# Nanobody edits against a ribosome hibernation promoting factor

The target is ribosome hibernation promoting factor from Gammaproteobacteria.

Target sequence: MQITITDDGIKVTDALKQYILDKFKRLERITHKTTTIHITLSLENLDQVAKALVHTHGTEFYASAENESLYPAIDTLIDRIEQQINKHKQKIKEKRHDRSEKYGPEESKEL

Starting nanobody, numbered sequentially along the chain: EVQLVESGGGLVQPGGSLRLSCTTSTSLSSIYSVGWYRQAPGKQRELVASIFSDGITNYADSMKGRFTISRDNARNTVFLEMNNLTTEDTAVYYCNAKLFRRGEGPSSYWGQGTQVTVSS

All structures and binding effects here are computed predictions rather than laboratory measurements.

## CDR2 and its neighboring loops

The first mutant, Ile56Ser/Pro106Tyr, scores far below the starting parent sequence. In the parent, Ile56 rests against target His38 and Pro106 against target Tyr62. The mutant cannot be placed reliably, and either lost hydrophobic surface at 56 or added bulk at 106 could be responsible.

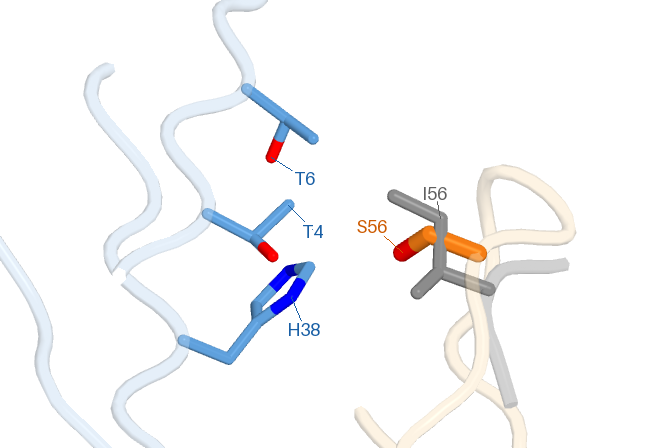
Ile56Ser near target Thr4, Thr6 and His38, with the old side chain gray, the new one orange and target residues blue. In every panel, a dashed line is a polar contact in that particular model; only those that persist from model to model count as bonds in the text.

Phe52Lys is predicted to destabilize the complex greatly. The binder's Phe52 lies against target His38 and Leu53, while the lysine version has no dependable pose. A flexible, charged chain is probably a poor substitute for a ring on this partly hydrophobic patch.

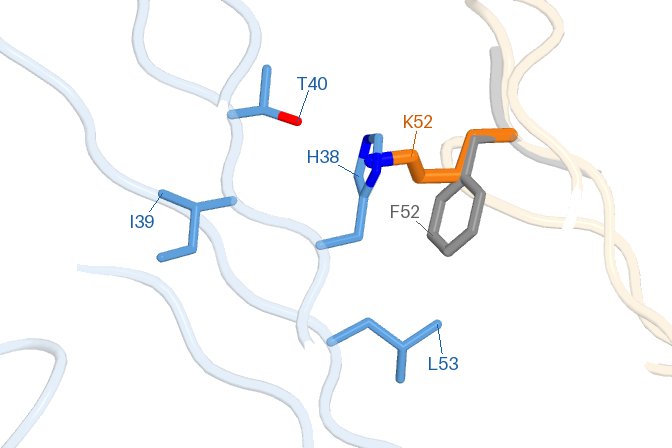
Phe52Lys laid onto the parent's pose, beside target His38, Ile39, Thr40 and Leu53.

Ser33Arg/Pro106Ile is much less likely to bind, by the model. The parent's Ser33 only grazes target Leu53, and its Pro106 meets target Tyr62. Arginine may be too large for the serine's place, but the mutant's contacts are uncertain and the edits cannot be separated.

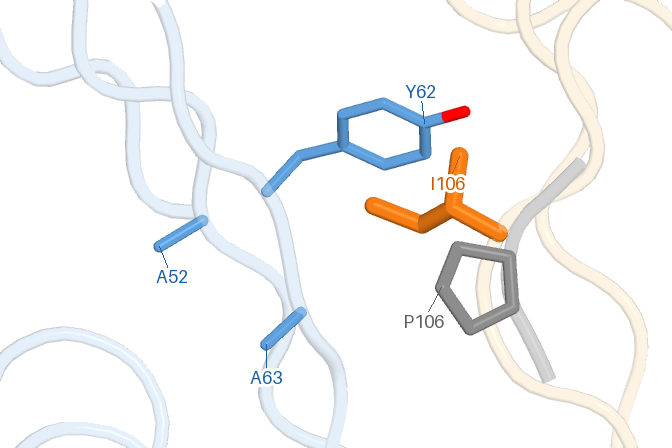
Pro106Ile superimposed on the parent's pose, with target Ala52, Tyr62 and Ala63.

Ile56His scores about level with the parent sequence, which is retained. Histidine keeps the contact with target His38 and also reaches target Thr4. This CDR2 position seems to tolerate a polar ring without profiting from its reach.

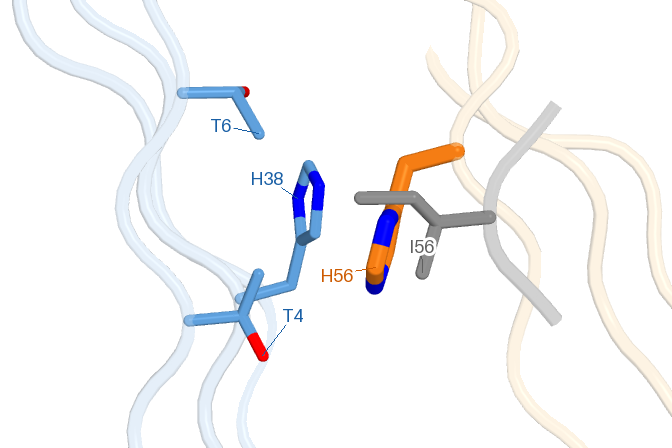
Ile56His beside target Thr4, Thr6 and His38.

## CDR1 and CDR3 on the target's strands

With Tyr32Phe/Lys98Thr, the modelled interaction gets much weaker. In the parent, Tyr32 of CDR1 hydrogen bonds to target Thr40 and the backbone of target His38. Lys98 of CDR3 lies along target Leu53 and Tyr62 and forms a salt bridge with target Glu60. The edits remove both the hydroxyl and the charge behind those polar contacts, and no reliable arrangement emerges.

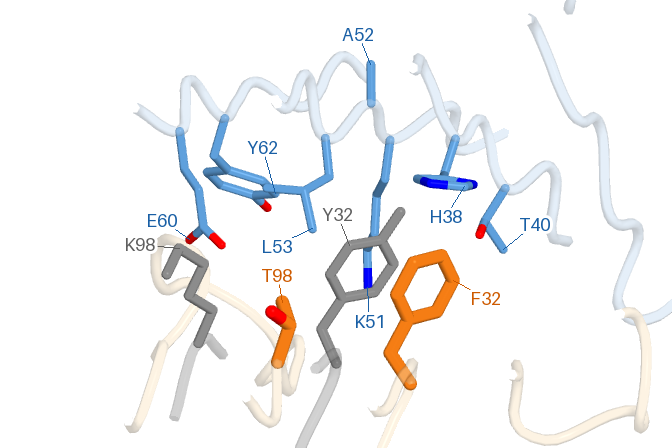
Tyr32Phe/Lys98Thr among target His38, Thr40, Lys51, Leu53, Glu60 and Tyr62.

Phe100Tyr is computed to be unfavorable. The parent's CDR3 phenylalanine nestles among target Lys51, Tyr62, Ala63 and Ser64. The added hydroxyl may crowd this site or be buried without a partner, though the mutant's placement is too uncertain to tell.

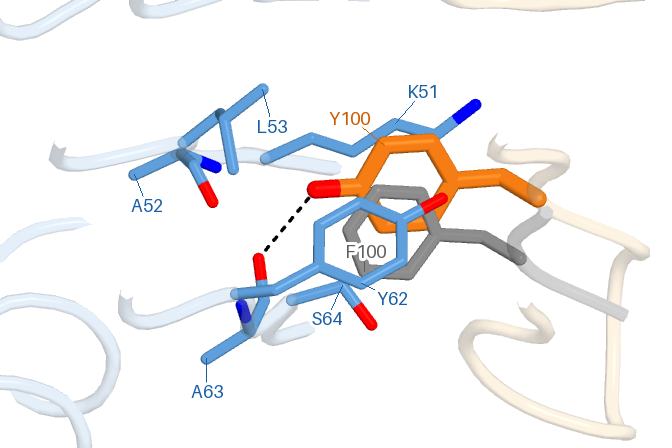
Phe100Tyr with target Lys51, Tyr62, Ala63 and Ser64.

Tyr32Phe/Ile56Val scores far above the parent sequence and replaces it. Phe32 gives up the tyrosine's hydrogen bonds, keeps its contact with target Lys51, and now also presses against target His38, Thr40, Ala52 and Leu53. Val56 still touches target His38, while the backbones of binder Ser107 and Ser108 lose their hydrogen bonds to target Tyr62.

Closer seating of a nonpolar ring plausibly outweighs the lost bonds, although Val56 may contribute. Since Phe32 is tolerated here, Lys98Thr becomes the likelier cause of the drop with Tyr32Phe/Lys98Thr.

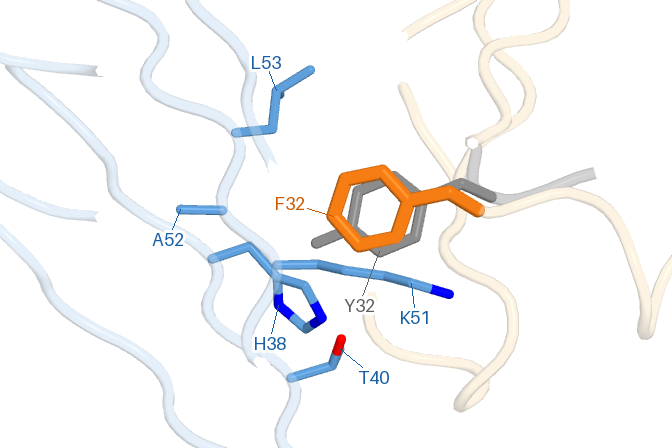
Tyr32Phe beside target His38, Thr40, Lys51, Ala52 and Leu53.

By the model, Phe32Val makes the new parent far less likely to bind. Valine is also hydrophobic, but probably too short to span the target surface from His38 to Leu53 as the ring does. No trustworthy pose is found.

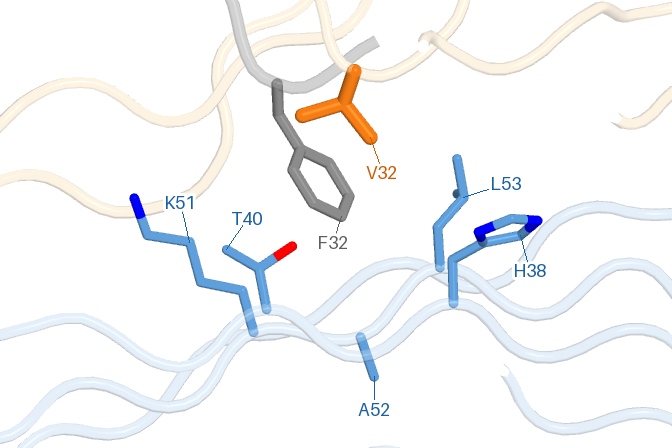
Phe32Val with target His38, Thr40, Lys51, Ala52 and Leu53.

Glu104Gly/Pro106Ala is predicted to stabilize the complex, and both CDR3 edits are carried forward. Glu104 has no persistent partner, whereas Gly104 brushes target Ser64 and Arg80. Ala106 preserves the contact with target Tyr62, and the backbone of binder Gly103 gains a hydrogen bond to target Glu66. Smaller, less constrained residues may let the loop settle closer.

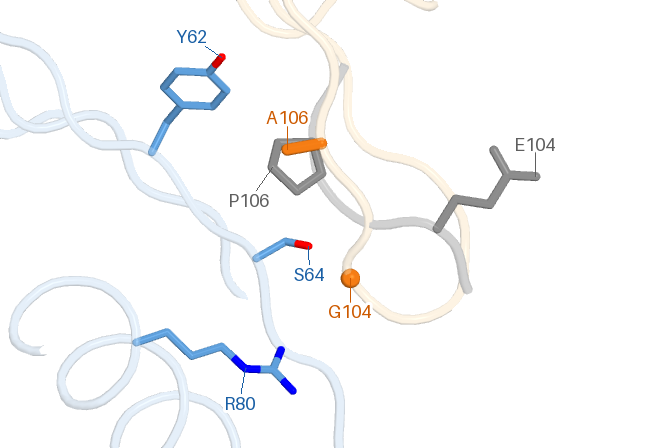
Glu104Gly/Pro106Ala near target Tyr62, Ser64 and Arg80.

The modelled interaction gets stronger with Ser33Val, which joins the parent sequence. Like serine, valine makes only glancing contact with target Leu53. Elsewhere, binder Lys98 gains packing against target Glu60, and binder Asn58 loses its hydrogen bond to target Thr36. These contacts do not clearly explain the gain.

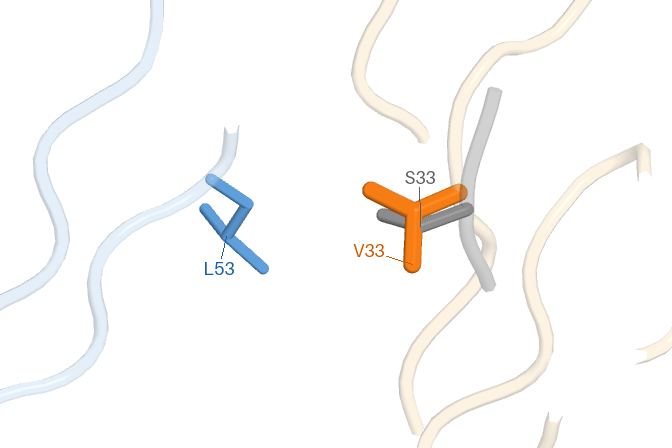
Ser33Val next to target Leu53.

## The surface around target His38

Val56Ile/Ser108Thr scores below the parent sequence. Ile56 reaches target Thr6 as well as His38, and Thr108 turns a faint contact with target Tyr62 into a hydrogen bond. However, binder Phe32 loses contact with target His38, which may cost more than the additions return.

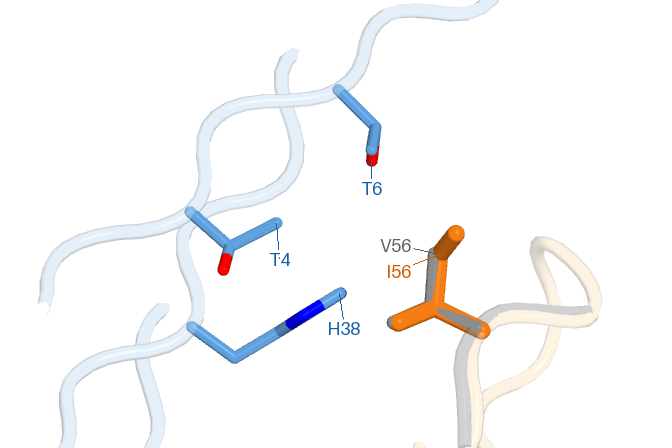
Val56Ile beside target Thr4, Thr6 and His38.

Phe32Asn is computed to be highly unfavorable. A small polar amide replaces the ring covering target His38, Thr40 and Lys51 through Leu53, and the binder's position becomes uncertain. As with valine, the loss of a broad, flat surface is the likely reason.

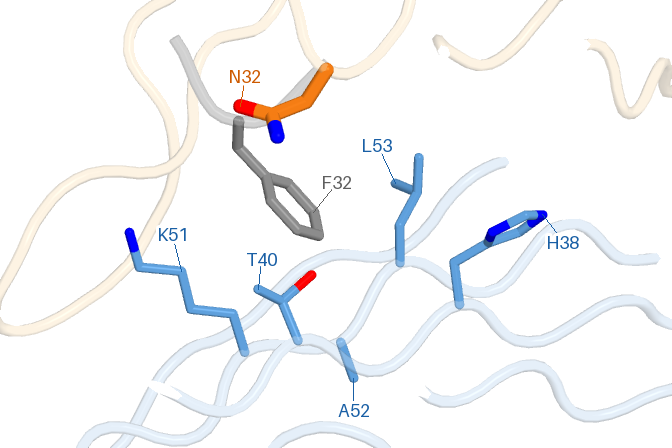
Phe32Asn among target His38, Thr40, Lys51, Ala52 and Leu53.

For Phe52Leu/Asp54Arg, the prediction is a greatly destabilized complex. Leu52 keeps the contact with target Leu53 but loses target His38. Arg54 still touches target Thr6, but trades the aspartate's hydrogen bonds to target Thr6 and His38 for a salt bridge with target Asp8.

The binder shifts, bringing its Leu47 and Ser50 to target Glu60, while its Phe32 leaves target His38 and its Lys98 leaves target Leu53. The new contacts apparently cannot make up for the disrupted fit.

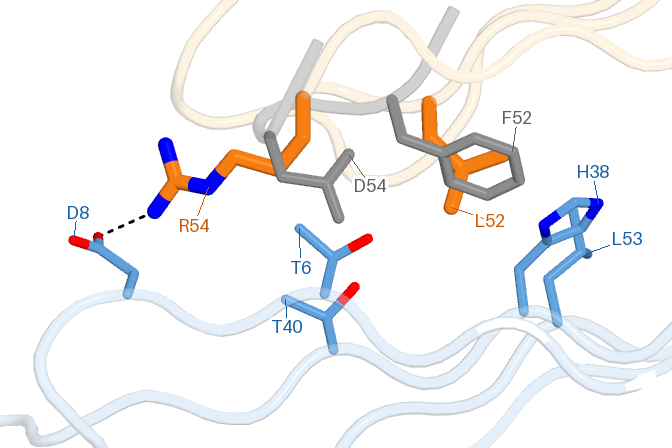
Phe52Leu/Asp54Arg with target Thr6, Asp8, His38, Thr40 and Leu53.

Phe32Tyr/Gly103Arg weakens the modelled interaction. Tyr32 regains its hydrogen bond to the backbone of target His38, but its packing shrinks to target Lys51 and Ala52. Binder position 103 has no lasting contact in either design. This fits a preference for phenylalanine at 32, although replacing glycine could also restrict CDR3.

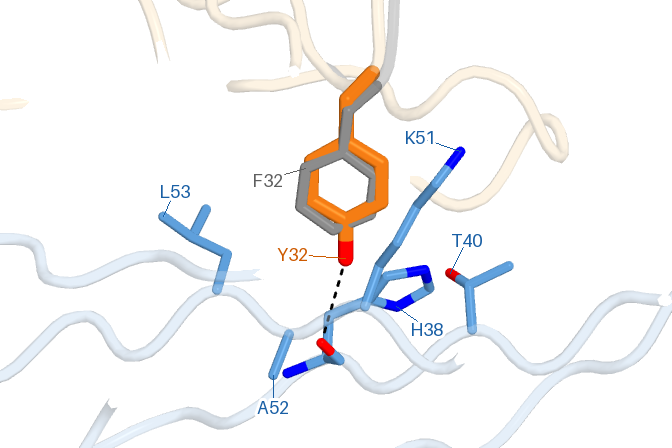
Phe32Tyr beside target His38, Thr40, Lys51, Ala52 and Leu53.

Phe32Val, now made in the parent carrying Val33, Gly104 and Ala106, again scores far below it. The ring's contacts from target His38 to Leu53 give way to an unreliable pose, so those later edits do not appear to compensate for its loss.

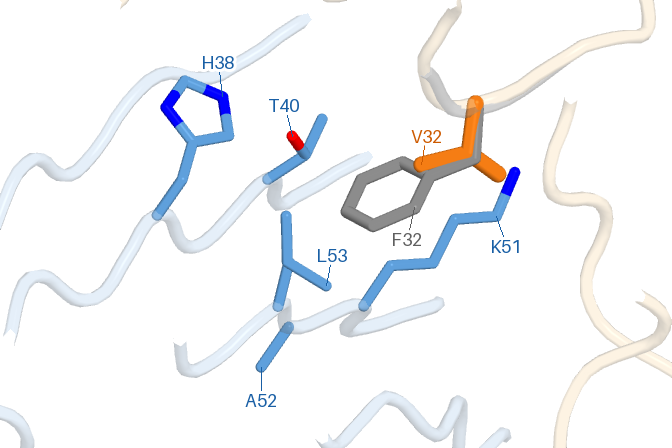
Phe32Val laid onto the parent's pose, with target His38, Thr40, Lys51, Ala52 and Leu53.

The model finds Asp54His/Ala106His much less likely to bind. His54 touches target Thr6, Asp8 and Thr40 but lacks the aspartate's hydrogen bonds. His106 stays against target Tyr62, to which the backbone of binder Ser107 bonds again. Target His38 gains binder Asn58 but loses binder Phe32 and Val56, and binder Leu47 separates from target His55. Both mutants that replace Asp54 disturb the His38 region, suggesting an anchoring role, though neither isolates it.

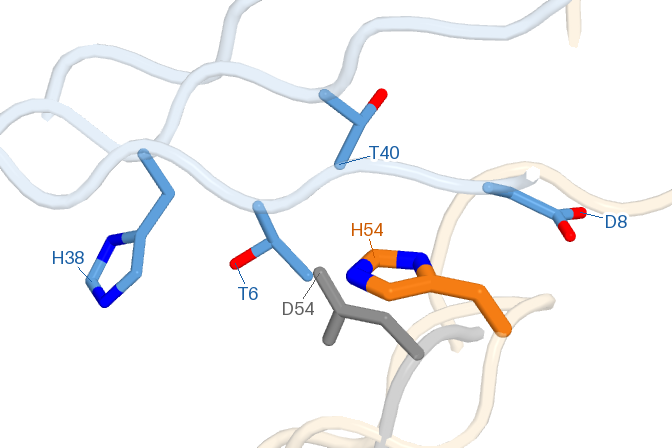
Asp54His near target Thr6, Asp8, His38 and Thr40.

## The whole interface

The best design carries Tyr32Phe/Ser33Val/Ile56Val/Glu104Gly/Pro106Ala. It scores far above the starting nanobody, and its interface is predicted with confidence.

Final sequence: EVQLVESGGGLVQPGGSLRLSCTTSTSLSSIFVVGWYRQAPGKQRELVASIFSDGVTNYADSMKGRFTISRDNARNTVFLEMNNLTTEDTAVYYCNAKLFRRGGGASSYWGQGTQVTVSS

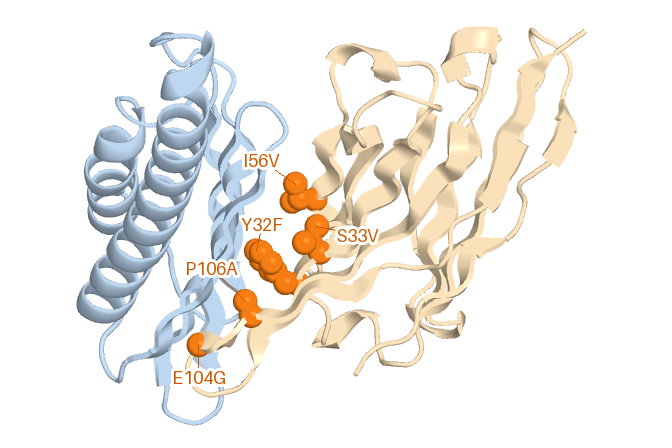
The final complex, with the target pale blue, the binder pale orange and side chains that differ from the start as orange spheres.

The predictions favor a binder that covers the target's strands with nonpolar rings: Phe32 across target His38, Thr40 and Lys51 through Leu53, Phe52 against target His38 and Leu53, and Phe100 beside target Lys51 and Tyr62 through Ser64. On evidence from paired edits, they also favor keeping Asp54 to hydrogen bond with target Thr6 and His38, and Lys98 to pair with target Glu60. Framework Tyr37 and Leu47 meet target Glu60 and His55, respectively, but are untested.

Around this core, the favored residues are compact: valine at binder positions 33 and 56, glycine at 104 and alanine at 106. The predictions argue against small side chains at 32, lysine at 52, and a ring hydroxyl at 100 and probably at 32. Larger residues at 106 appear only in unfavorable paired mutants. New hydrogen bonds or salt bridges bring no predicted net gain in the mutants that also pull binder Phe32 away from target His38.